# Design review: a nanobody against a cold shock domain protein

The target, a cold shock domain-containing protein from Gammaproteobacteria: MQRGDEYQPSDNLGGGEKTGSISDMVYSKGYGFIYSPGFDDNIFFHASGVEDNLFNDLHEGMDVCFSVERGNRGLVATGVKKV

The starting nanobody (VHH): QVQLQESGGGLVQAGGSLRLSCAVSGIIASLYTMYWYRQAPGKQRELVAIIFSKGSTKYADSAKGRFTISRDNTKNTVYLQMDNLKPEDTAVYYCNARRGSANYWGQGTQVTVSS

Computed backbone of the complex, before any changes:
């Protein structure tokens, strides 16, 4: 069963800035997920991908902008910052 | 076994109200971000509303001011209160639960708004 580990978005080909909302945070492990229109699954990000070392200032429901890259386990958000 | 079971759909006249329910089993709904989506005939599925694990909400522009997402944690159930319904709200409405990489869908409930 394909679970979307390697997302193949049709509207993601240009690689430009994306927007979304923080869906969940795992502060103790240093990562979270973003809901973004146009993606079938929420997008993983690590604290190191958050601008200005502000990971601990992010919370569920915040609007953010970010870029998307392919990682070994699927799509990864980088350049994450509050909008 | 995770199940999301929508109910409360039906036929209603324009200007009327419906409350949709999403009964959740196999997971604790309050630990998930919960979504309502809808899909009209011939259209792509679109977001209607979000309720995050900690209770904050967001709405699509088409739903703002008319629809309210809520959750009853004692019943493990998510609701969509739909007021001032319009014919363009006619669609199958789906409940969706996501946490991390987990992503579960219900089977949908039909809402039909007659003029």
């Amino acid at each position: 069963m394909q679970r979307g580990d390697e997302y193949q978005p049709s509207d993601n080909l240009g690689g430009g800035e994306k927007t979304g909302s923080i869906s969940d945070m795992v502060y103790s492990k240093g990562y979270g997920f973003i809901y973004s229109p146009g993606f079938d699954d929420n997008i993983f990000f690590h604290a190191s991908g958050v601008e200005d070392n502000l990971f601990n200032d992010l919370h569920e429901g915040m609007d953010v902008c970010f870029s998307v890259e392919r990682g070994n386990r699927g799509l990864v958000a980088t350049g994450v910052k509050k909008v | 076994q995770v199940q999301l079971q929508e109910s409360g759909g039906g036929l209603v006249q324009a200007g009327g109200s419906l409350r949709l329910s999403c009964a959740v089993s196999g997971i604790i709904a309050s630990l998930y971000t919960m979504y309502w989506y809808r899909q009209a005939p011939g259209k792509q599925r679109e977001l209607v509303a979000i309720i995050f694990s900690k209770g904050s909400t967001k709405y699509a522009d088409s739903a703002k001011g008319r629809f309210t997402i809520s959750r009853d944690n004692t019943k493990n159930t998510v609701y969509l209160q739909m007021d001032n319904l319009k014919p363009e709200d006619t669609a199958v409405y789906y409940c969706n639960a996501r946490r991390g990489s987990a992503n579960y869908w219900g089977q949908g409930t039909q809402v039909t708004v007659s003029s």

The site spans the target's strand residues Ser21 to Asp24, Val26, Phe33, Tyr35, Gly61 and Asp63, with loop residues including Asp40 to Asn42 and Glu60. Both chains are numbered sequentially, without an antibody scheme, and both have a Tyr35.

All structures and binding outcomes here are computed predictions, and none comes from an assay. Each mutant is built on and compared with the incumbent, the best design so far.

## Serine 56 to threonine

The binder's Ser56, in CDR2, only grazes target Gly61. In silico, changing it to threonine should leave affinity about the same, so the incumbent stays. Threonine makes no lasting contact, which suggests a peripheral position.

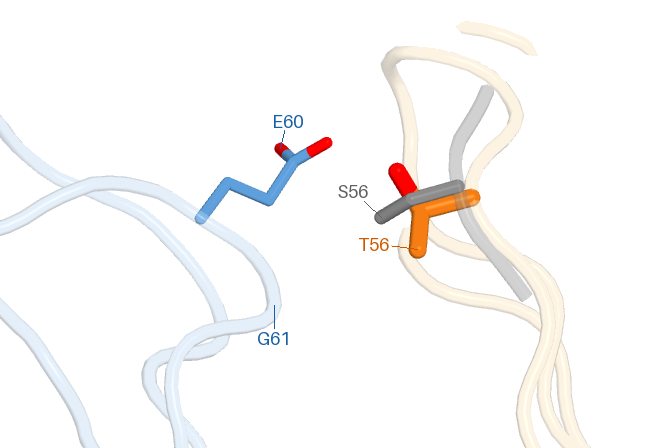
Serine 56 to threonine beside target Glu60 and Gly61, with the old side chain gray, the new one orange and target residues blue. Only one of the repeated predictions is pictured each time, with dashes for its possible hydrogen bonds; the discussion ignores those that don't recur across predictions.

## Tyrosine 35 to asparagine

The binder's Tyr35, in CDR1, rests against target Tyr35 and hydrogen-bonds to target Asn42. Should the binder carry asparagine here, its predicted affinity will fall sharply. No reliable complex emerges, probably because a short, polar amide covers the target's ring poorly.

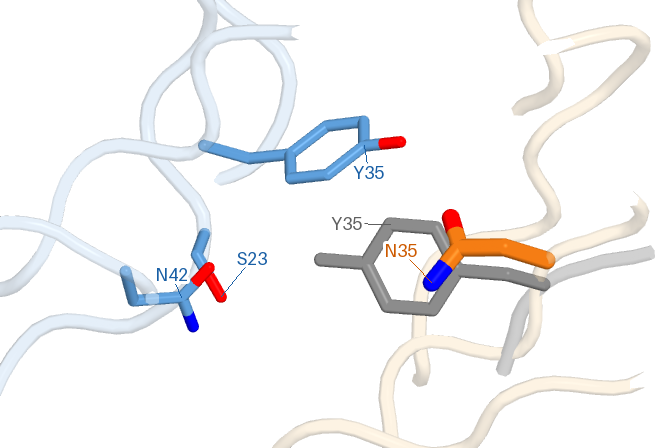
Tyrosine 35 to asparagine, with target Ser23, Tyr35 and Asn42.

## Phenylalanine 52 to tyrosine

The binder's Phe52, in CDR2, lies against target Ser23 and Gly61. With tyrosine in place, predicted binding drops steeply. The mutant has no dependable docked structure. Only a hydroxyl is added, so the ring may sit too snugly to accommodate a polar tip.

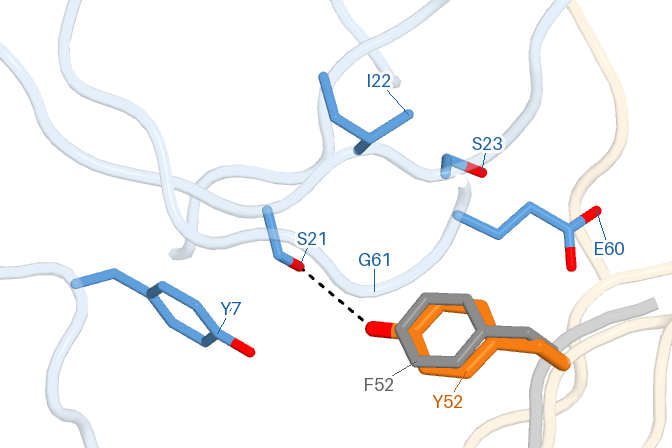
Phenylalanine 52 to tyrosine, with target Ser21, Ser23, Glu60 and Gly61.

## Glycine 100 to phenylalanine

The binder's Gly100, in CDR3, hydrogen-bonds through its backbone to target Asp24. Introducing phenylalanine raises predicted affinity, and this mutant becomes the incumbent. The backbone bond survives, and the ring meets target Asp24, Val26 and Phe33. Covering this largely nonpolar patch, which glycine cannot reach, likely outweighs a lost bond from binder Thr33 to the target's Ser23 backbone.

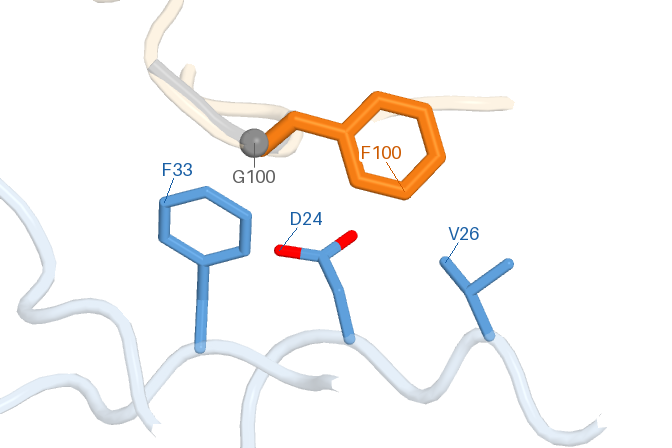
Glycine 100 to phenylalanine, with target Asp24, Val26 and Phe33.

## Tyrosine 35 to isoleucine and serine 56 to threonine

In the incumbent, binder Tyr35 leans on target Tyr35, while binder Ser56 has no stable partner. The form with isoleucine 35 and threonine 56 is predicted to grip the target more tightly, and both changes carry forward.

Ile35 keeps the contact with the target's ring, and Thr56 brushes target Gly61. Binder Tyr37 gains a hydrogen bond to target Tyr35, binder Arg98 trades its bond to target Asn42 for one to the Asp40 backbone, and the binder's Phe100 backbone picks up Asn42. A smaller side chain that remains nonpolar may let its neighbours settle, but Ile35 is never tested alone, so the gain belongs to the pair.

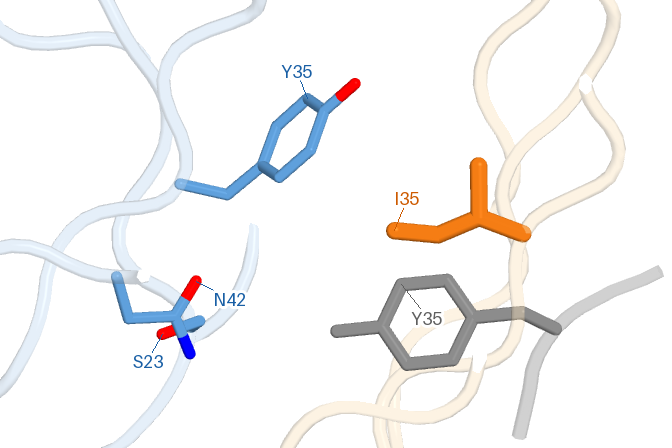
Tyrosine 35 to isoleucine, with target Ser23, Tyr35 and Asn42.

## Lysine 54 to threonine and phenylalanine 100 to arginine

The binder's Lys54, in CDR2, lies along target Glu60 and bonds to it through the backbone. Binder Phe100 covers target Asp24, Val26 and Phe33. In silico, threonine 54 with arginine 100 should not appreciably alter affinity, and the incumbent stands.

Arg100 retains all of phenylalanine's contacts, plausibly through its long aliphatic stem and flat head. Thr54 still touches Glu60, but binder residues 53 and 54 lose their backbone bonds to it, and binder Phe52 loses contact with it. Opposing effects could be cancelling.

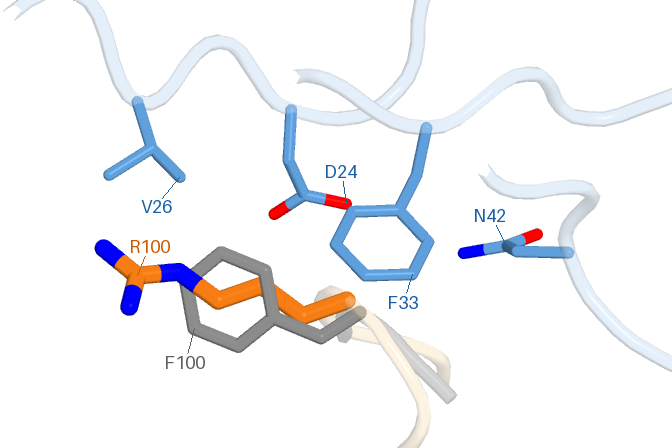
Phenylalanine 100 to arginine, with target Asp24, Val26, Phe33 and Asn42.

## Phenylalanine 100 to tryptophan

Besides covering its patch, binder Phe100 makes backbone bonds to target Asp24 and Asn42. Should the binder carry tryptophan here, its predicted affinity will fall. The contacts are unchanged and do not explain the loss, though the broad, rigid indole may fit less comfortably.

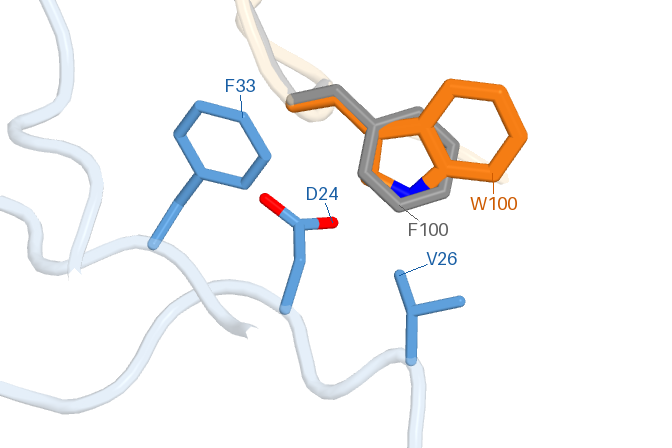
Phenylalanine 100 to tryptophan, with target Asp24, Val26 and Phe33.

## Lysine 54 to serine

Binder Lys54 has target Glu60 as its sole partner. With serine in place, modelled binding stays about level, and lysine is retained. The binder shifts: Ser54 only skims Glu60, binder Phe52 and Ser53 lose their hold on it, and binder Thr56 settles against target Gly61. The Glu60 contacts appear dispensable or replaceable.

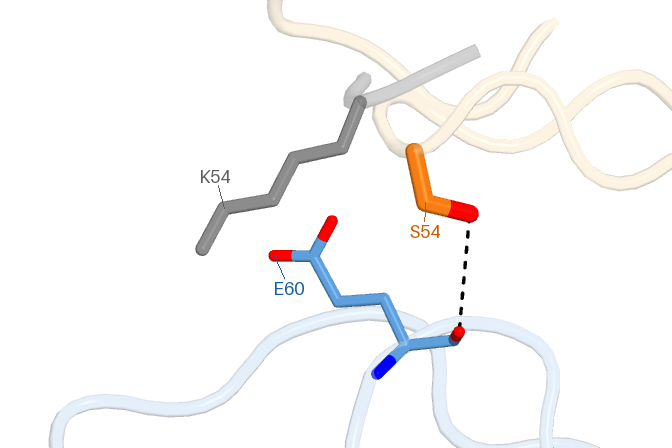
Lysine 54 to serine, with target Glu60.

## Lysine 58 to aspartate

The binder's Lys58, in CDR2, forms a salt bridge with target Asp63 and a hydrogen bond to the target's Gly61 backbone. Introducing aspartate greatly lowers predicted affinity. No convincing complex is found. Aspartate cannot donate that hydrogen bond, and it probably turns attraction to Asp63 into repulsion.

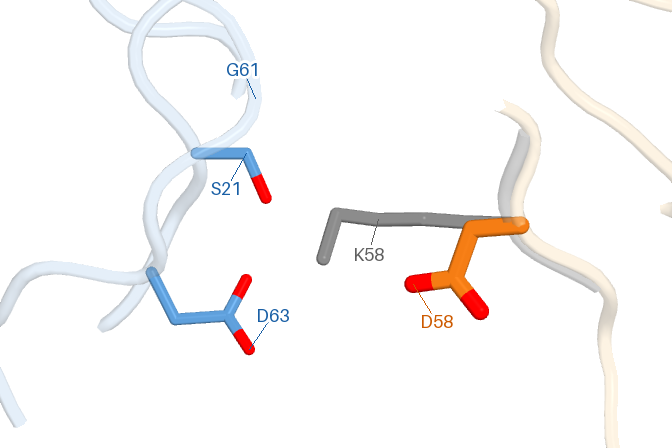
Lysine 58 to aspartate, laid onto the earlier design's pose, with target Ser21, Gly61 and Asp63.

## Phenylalanine 52 to tryptophan and arginine 98 to valine

Binder Phe52 now nestles among target Ser21, Ser23, Glu60 and Gly61. Binder Arg98, in CDR3, touches target Tyr35 and Asn42 and bonds to the Asp40 backbone. The form with tryptophan 52 and valine 98 is expected to grip far less tightly. Its placement on the target is uncertain. Tryptophan may crowd its site and valine lacks arginine's reach and hydrogen-bond donors, but their effects cannot be separated.

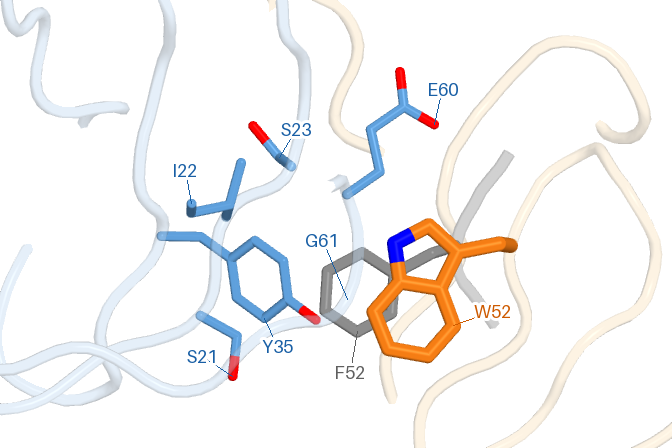
Phenylalanine 52 to tryptophan, with target Ser21, Ser23, Glu60 and Gly61.

## Phenylalanine 52 to tyrosine in the updated background

This change recurs with binder Phe52 touching target Ser21, Ser23, Glu60 and Gly61. In silico, tyrosine should lower affinity severely. This time a complex forms, and Tyr52 hydrogen-bonds to Ser21. However, it loses contact with Glu60, as does the binder's Ser53 backbone. Since serine 54 tolerates similar losses, the cost more likely lies in accommodating the hydroxyl.

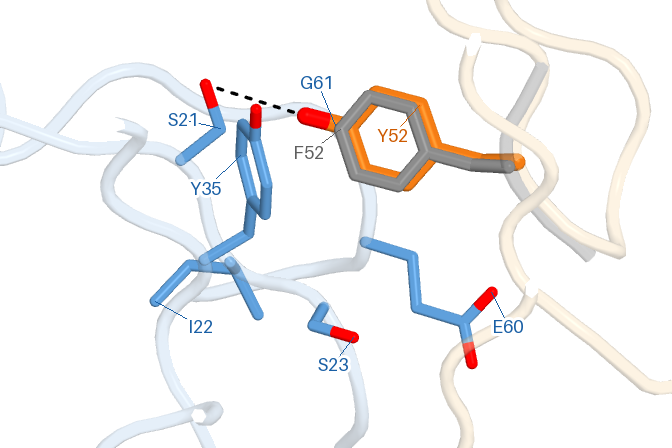
Phenylalanine 52 to tyrosine, with target Ser21, Ser23, Glu60 and Gly61.

## Phenylalanine 52 to histidine and serine 101 to glycine

Binder Phe52 bridges target Ser21 and Ser23 to Glu60 and Gly61, while binder Ser101, in CDR3, rests on target Phe33. Should the binder carry histidine 52 and glycine 101, its predicted affinity will decline.

His52 bonds to Ser21 but no longer lies against either serine, and Gly101 scarcely reaches Phe33. Binder Thr33, Thr56 and Arg98 gain contacts, apparently without compensating. Either change could be responsible, since both give up packing.

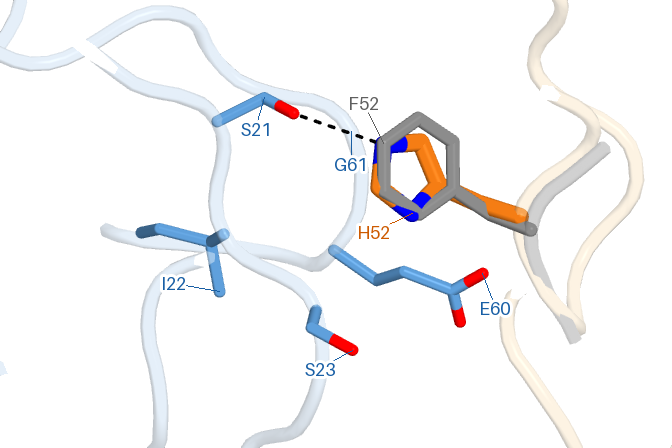
Phenylalanine 52 to histidine, with target Ser21, Ser23, Glu60 and Gly61.

## Isoleucine 50 to valine

The binder's Ile50, in CDR2, presses against target Tyr35. With valine in place, computed binding holds roughly steady, so the incumbent remains. Valine keeps the contact, while binder Leu47, Phe52 and Arg98 gain contacts with target Pro37, Tyr35 and Phe39, respectively. A slightly smaller hydrophobic group seems adequate.

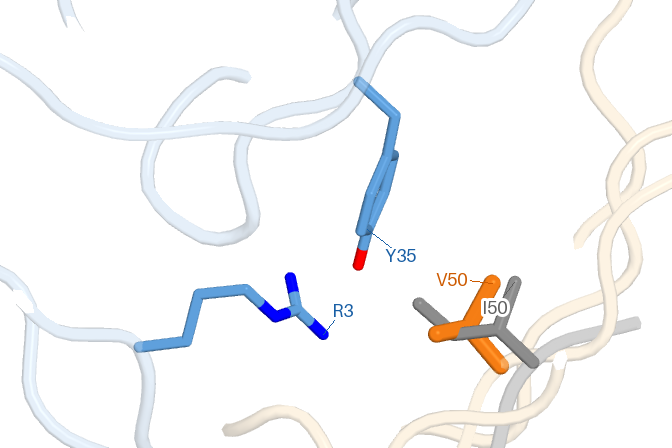
Isoleucine 50 to valine, with target Arg3 and Tyr35.

## Isoleucine 50 to aspartate

Binder Ile50 offers target Tyr35 a purely hydrocarbon surface. Introducing aspartate lowers predicted affinity. Asp50 hydrogen-bonds to that tyrosine and the binder shifts, gaining bonds to target Ser21 and Asn42 but losing others to Glu60 and Asp41. The new bonds probably do not repay the cost of replacing nonpolar packing with a partly buried charge.

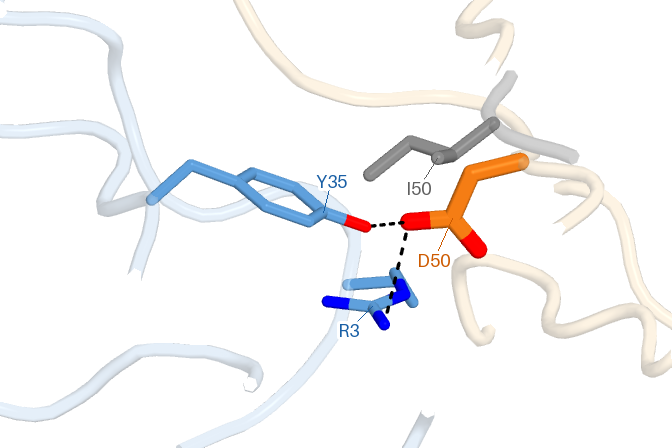
Isoleucine 50 to aspartate, with target Arg3 and Tyr35.

## Isoleucine 50 to leucine

Target Tyr35 is the only partner of binder Ile50. The leucine form is predicted to grip the target more tightly and becomes the incumbent. Leu50 touches the same residue, so the contacts alone do not explain the gain. Branching one carbon farther from the backbone may suit the ring better.

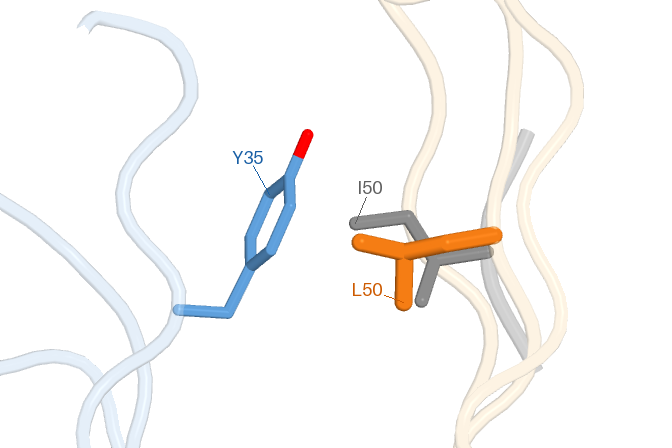
Isoleucine 50 to leucine, with target Tyr35.

## Leucine 50 to asparagine and lysine 54 to arginine

Binder Leu50 sits against target Tyr35, and binder Lys54 against target Glu60. In silico, asparagine 50 with arginine 54 should reduce affinity drastically.

Asn50 only grazes target Tyr7 and Tyr35. Arg54 touches Glu60 without the backbone bond, although binder Ser53 still bonds to that glutamate. Binder Leu47 leaves target Tyr35, and binder Phe52 moves toward it from target Ser23 and Glu60. Polarity at position 50 is a plausible cause, given the aspartate result, but neither change is isolated.

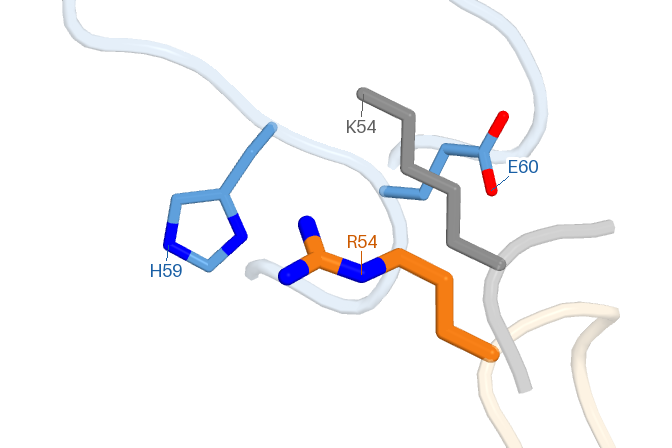
Lysine 54 to arginine, with target His59 and Glu60.

## Serine 101 to arginine

Binder Ser101 contacts target Phe33. Should the binder carry arginine here, its predicted affinity will hold about steady, leaving the incumbent in place. Arg101 touches the same ring and finds no new partner, which suggests spare room but little to gain from it.

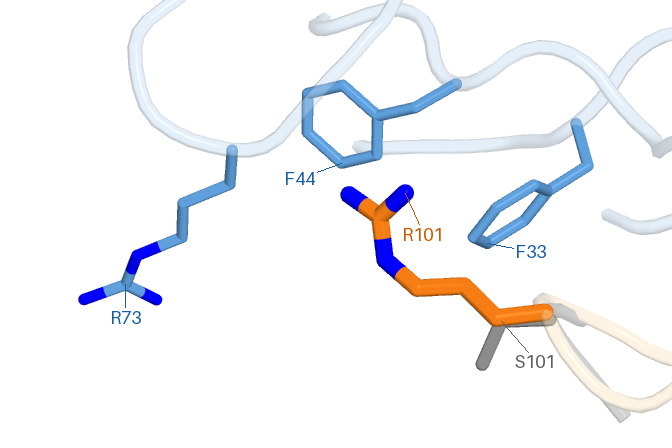
Serine 101 to arginine, with target Phe33, Phe44 and Arg73.

## Arginine 98 to glutamate and serine 101 to arginine

Binder Arg98 reaches target Tyr35, Asn42 and the Asp40 backbone, while binder Ser101 meets target Phe33. With glutamate 98 and arginine 101 in place, predicted binding falls heavily. No trustworthy bound arrangement appears. Arginine 101 alone is neutral, which points to Glu98. It likely removes a hydrogen-bond donor and brings negative charge toward the target's Asp40 and Asp41.

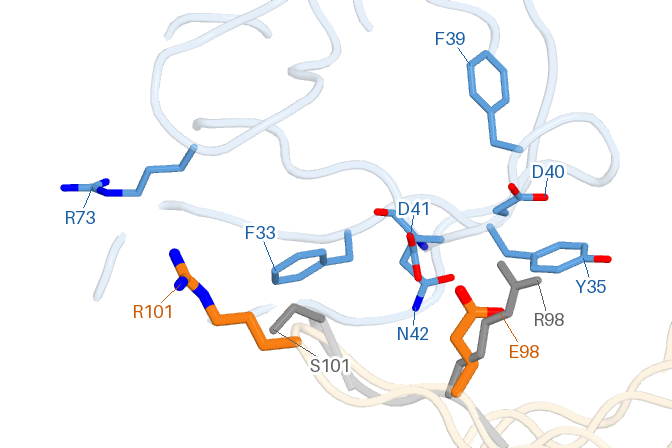
Arginine 98 to glutamate and serine 101 to arginine, laid onto the earlier design's pose, with target Phe33, Tyr35, Asp40, Asp41 and Asn42.

## The best design

The best design carries tyrosine 35 to isoleucine, isoleucine 50 to leucine, serine 56 to threonine and glycine 100 to phenylalanine. It is predicted to bind far better than the start, with a confidently modelled interface.

Its sequence: QVQLQESGGGLVQAGGSLRLSCAVSGIIASLYTMIWYRQAPGKQRELVALIFSKGTTKYADSAKGRFTISRDNTKNTVYLQMDNLKPEDTAVYYCNARRFSANYWGQGTQVTVSS

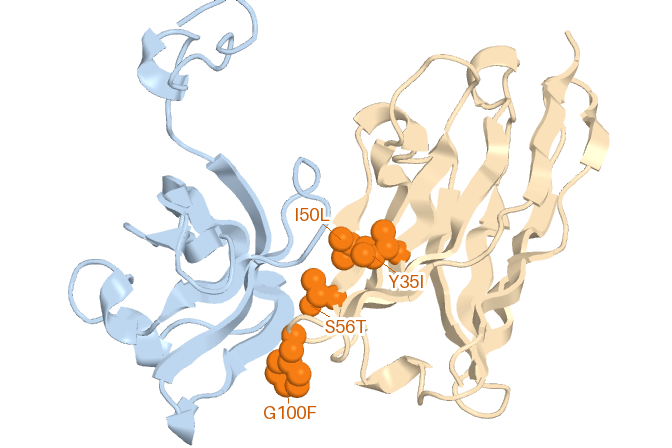
The whole final complex, with the target pale blue, the binder pale orange and side chains that differ from the start as orange spheres.

## What this target wants

The predictions favor a hydrophobic collar around target Tyr35, formed by binder Ile35, Tyr37, Leu47 and Leu50, with Tyr37 adding a hydrogen bond. They favor phenylalanine at binder position 52, over target Ser21, Ser23 and Gly61, and at position 100, over target Val26 and Phe33. Arginine may also serve at 100, though it appears only in a double mutant.

The predictions also favor long, positive side chains facing the target's acidic regions: binder Lys58 toward Asp63, and binder Arg98 toward the Asp40 loop. Binder positions 54, 56 and 101 look more permissive.

The changes to avoid, on this computed evidence, are small polar residues at binder positions 35 and 50, acids at 58 and 98, tryptophan at 100, and tyrosine at 52, where histidine and tryptophan are also suspect. At positions 50 and 52, nonpolar fit appears to be worth more than an added hydrogen bond.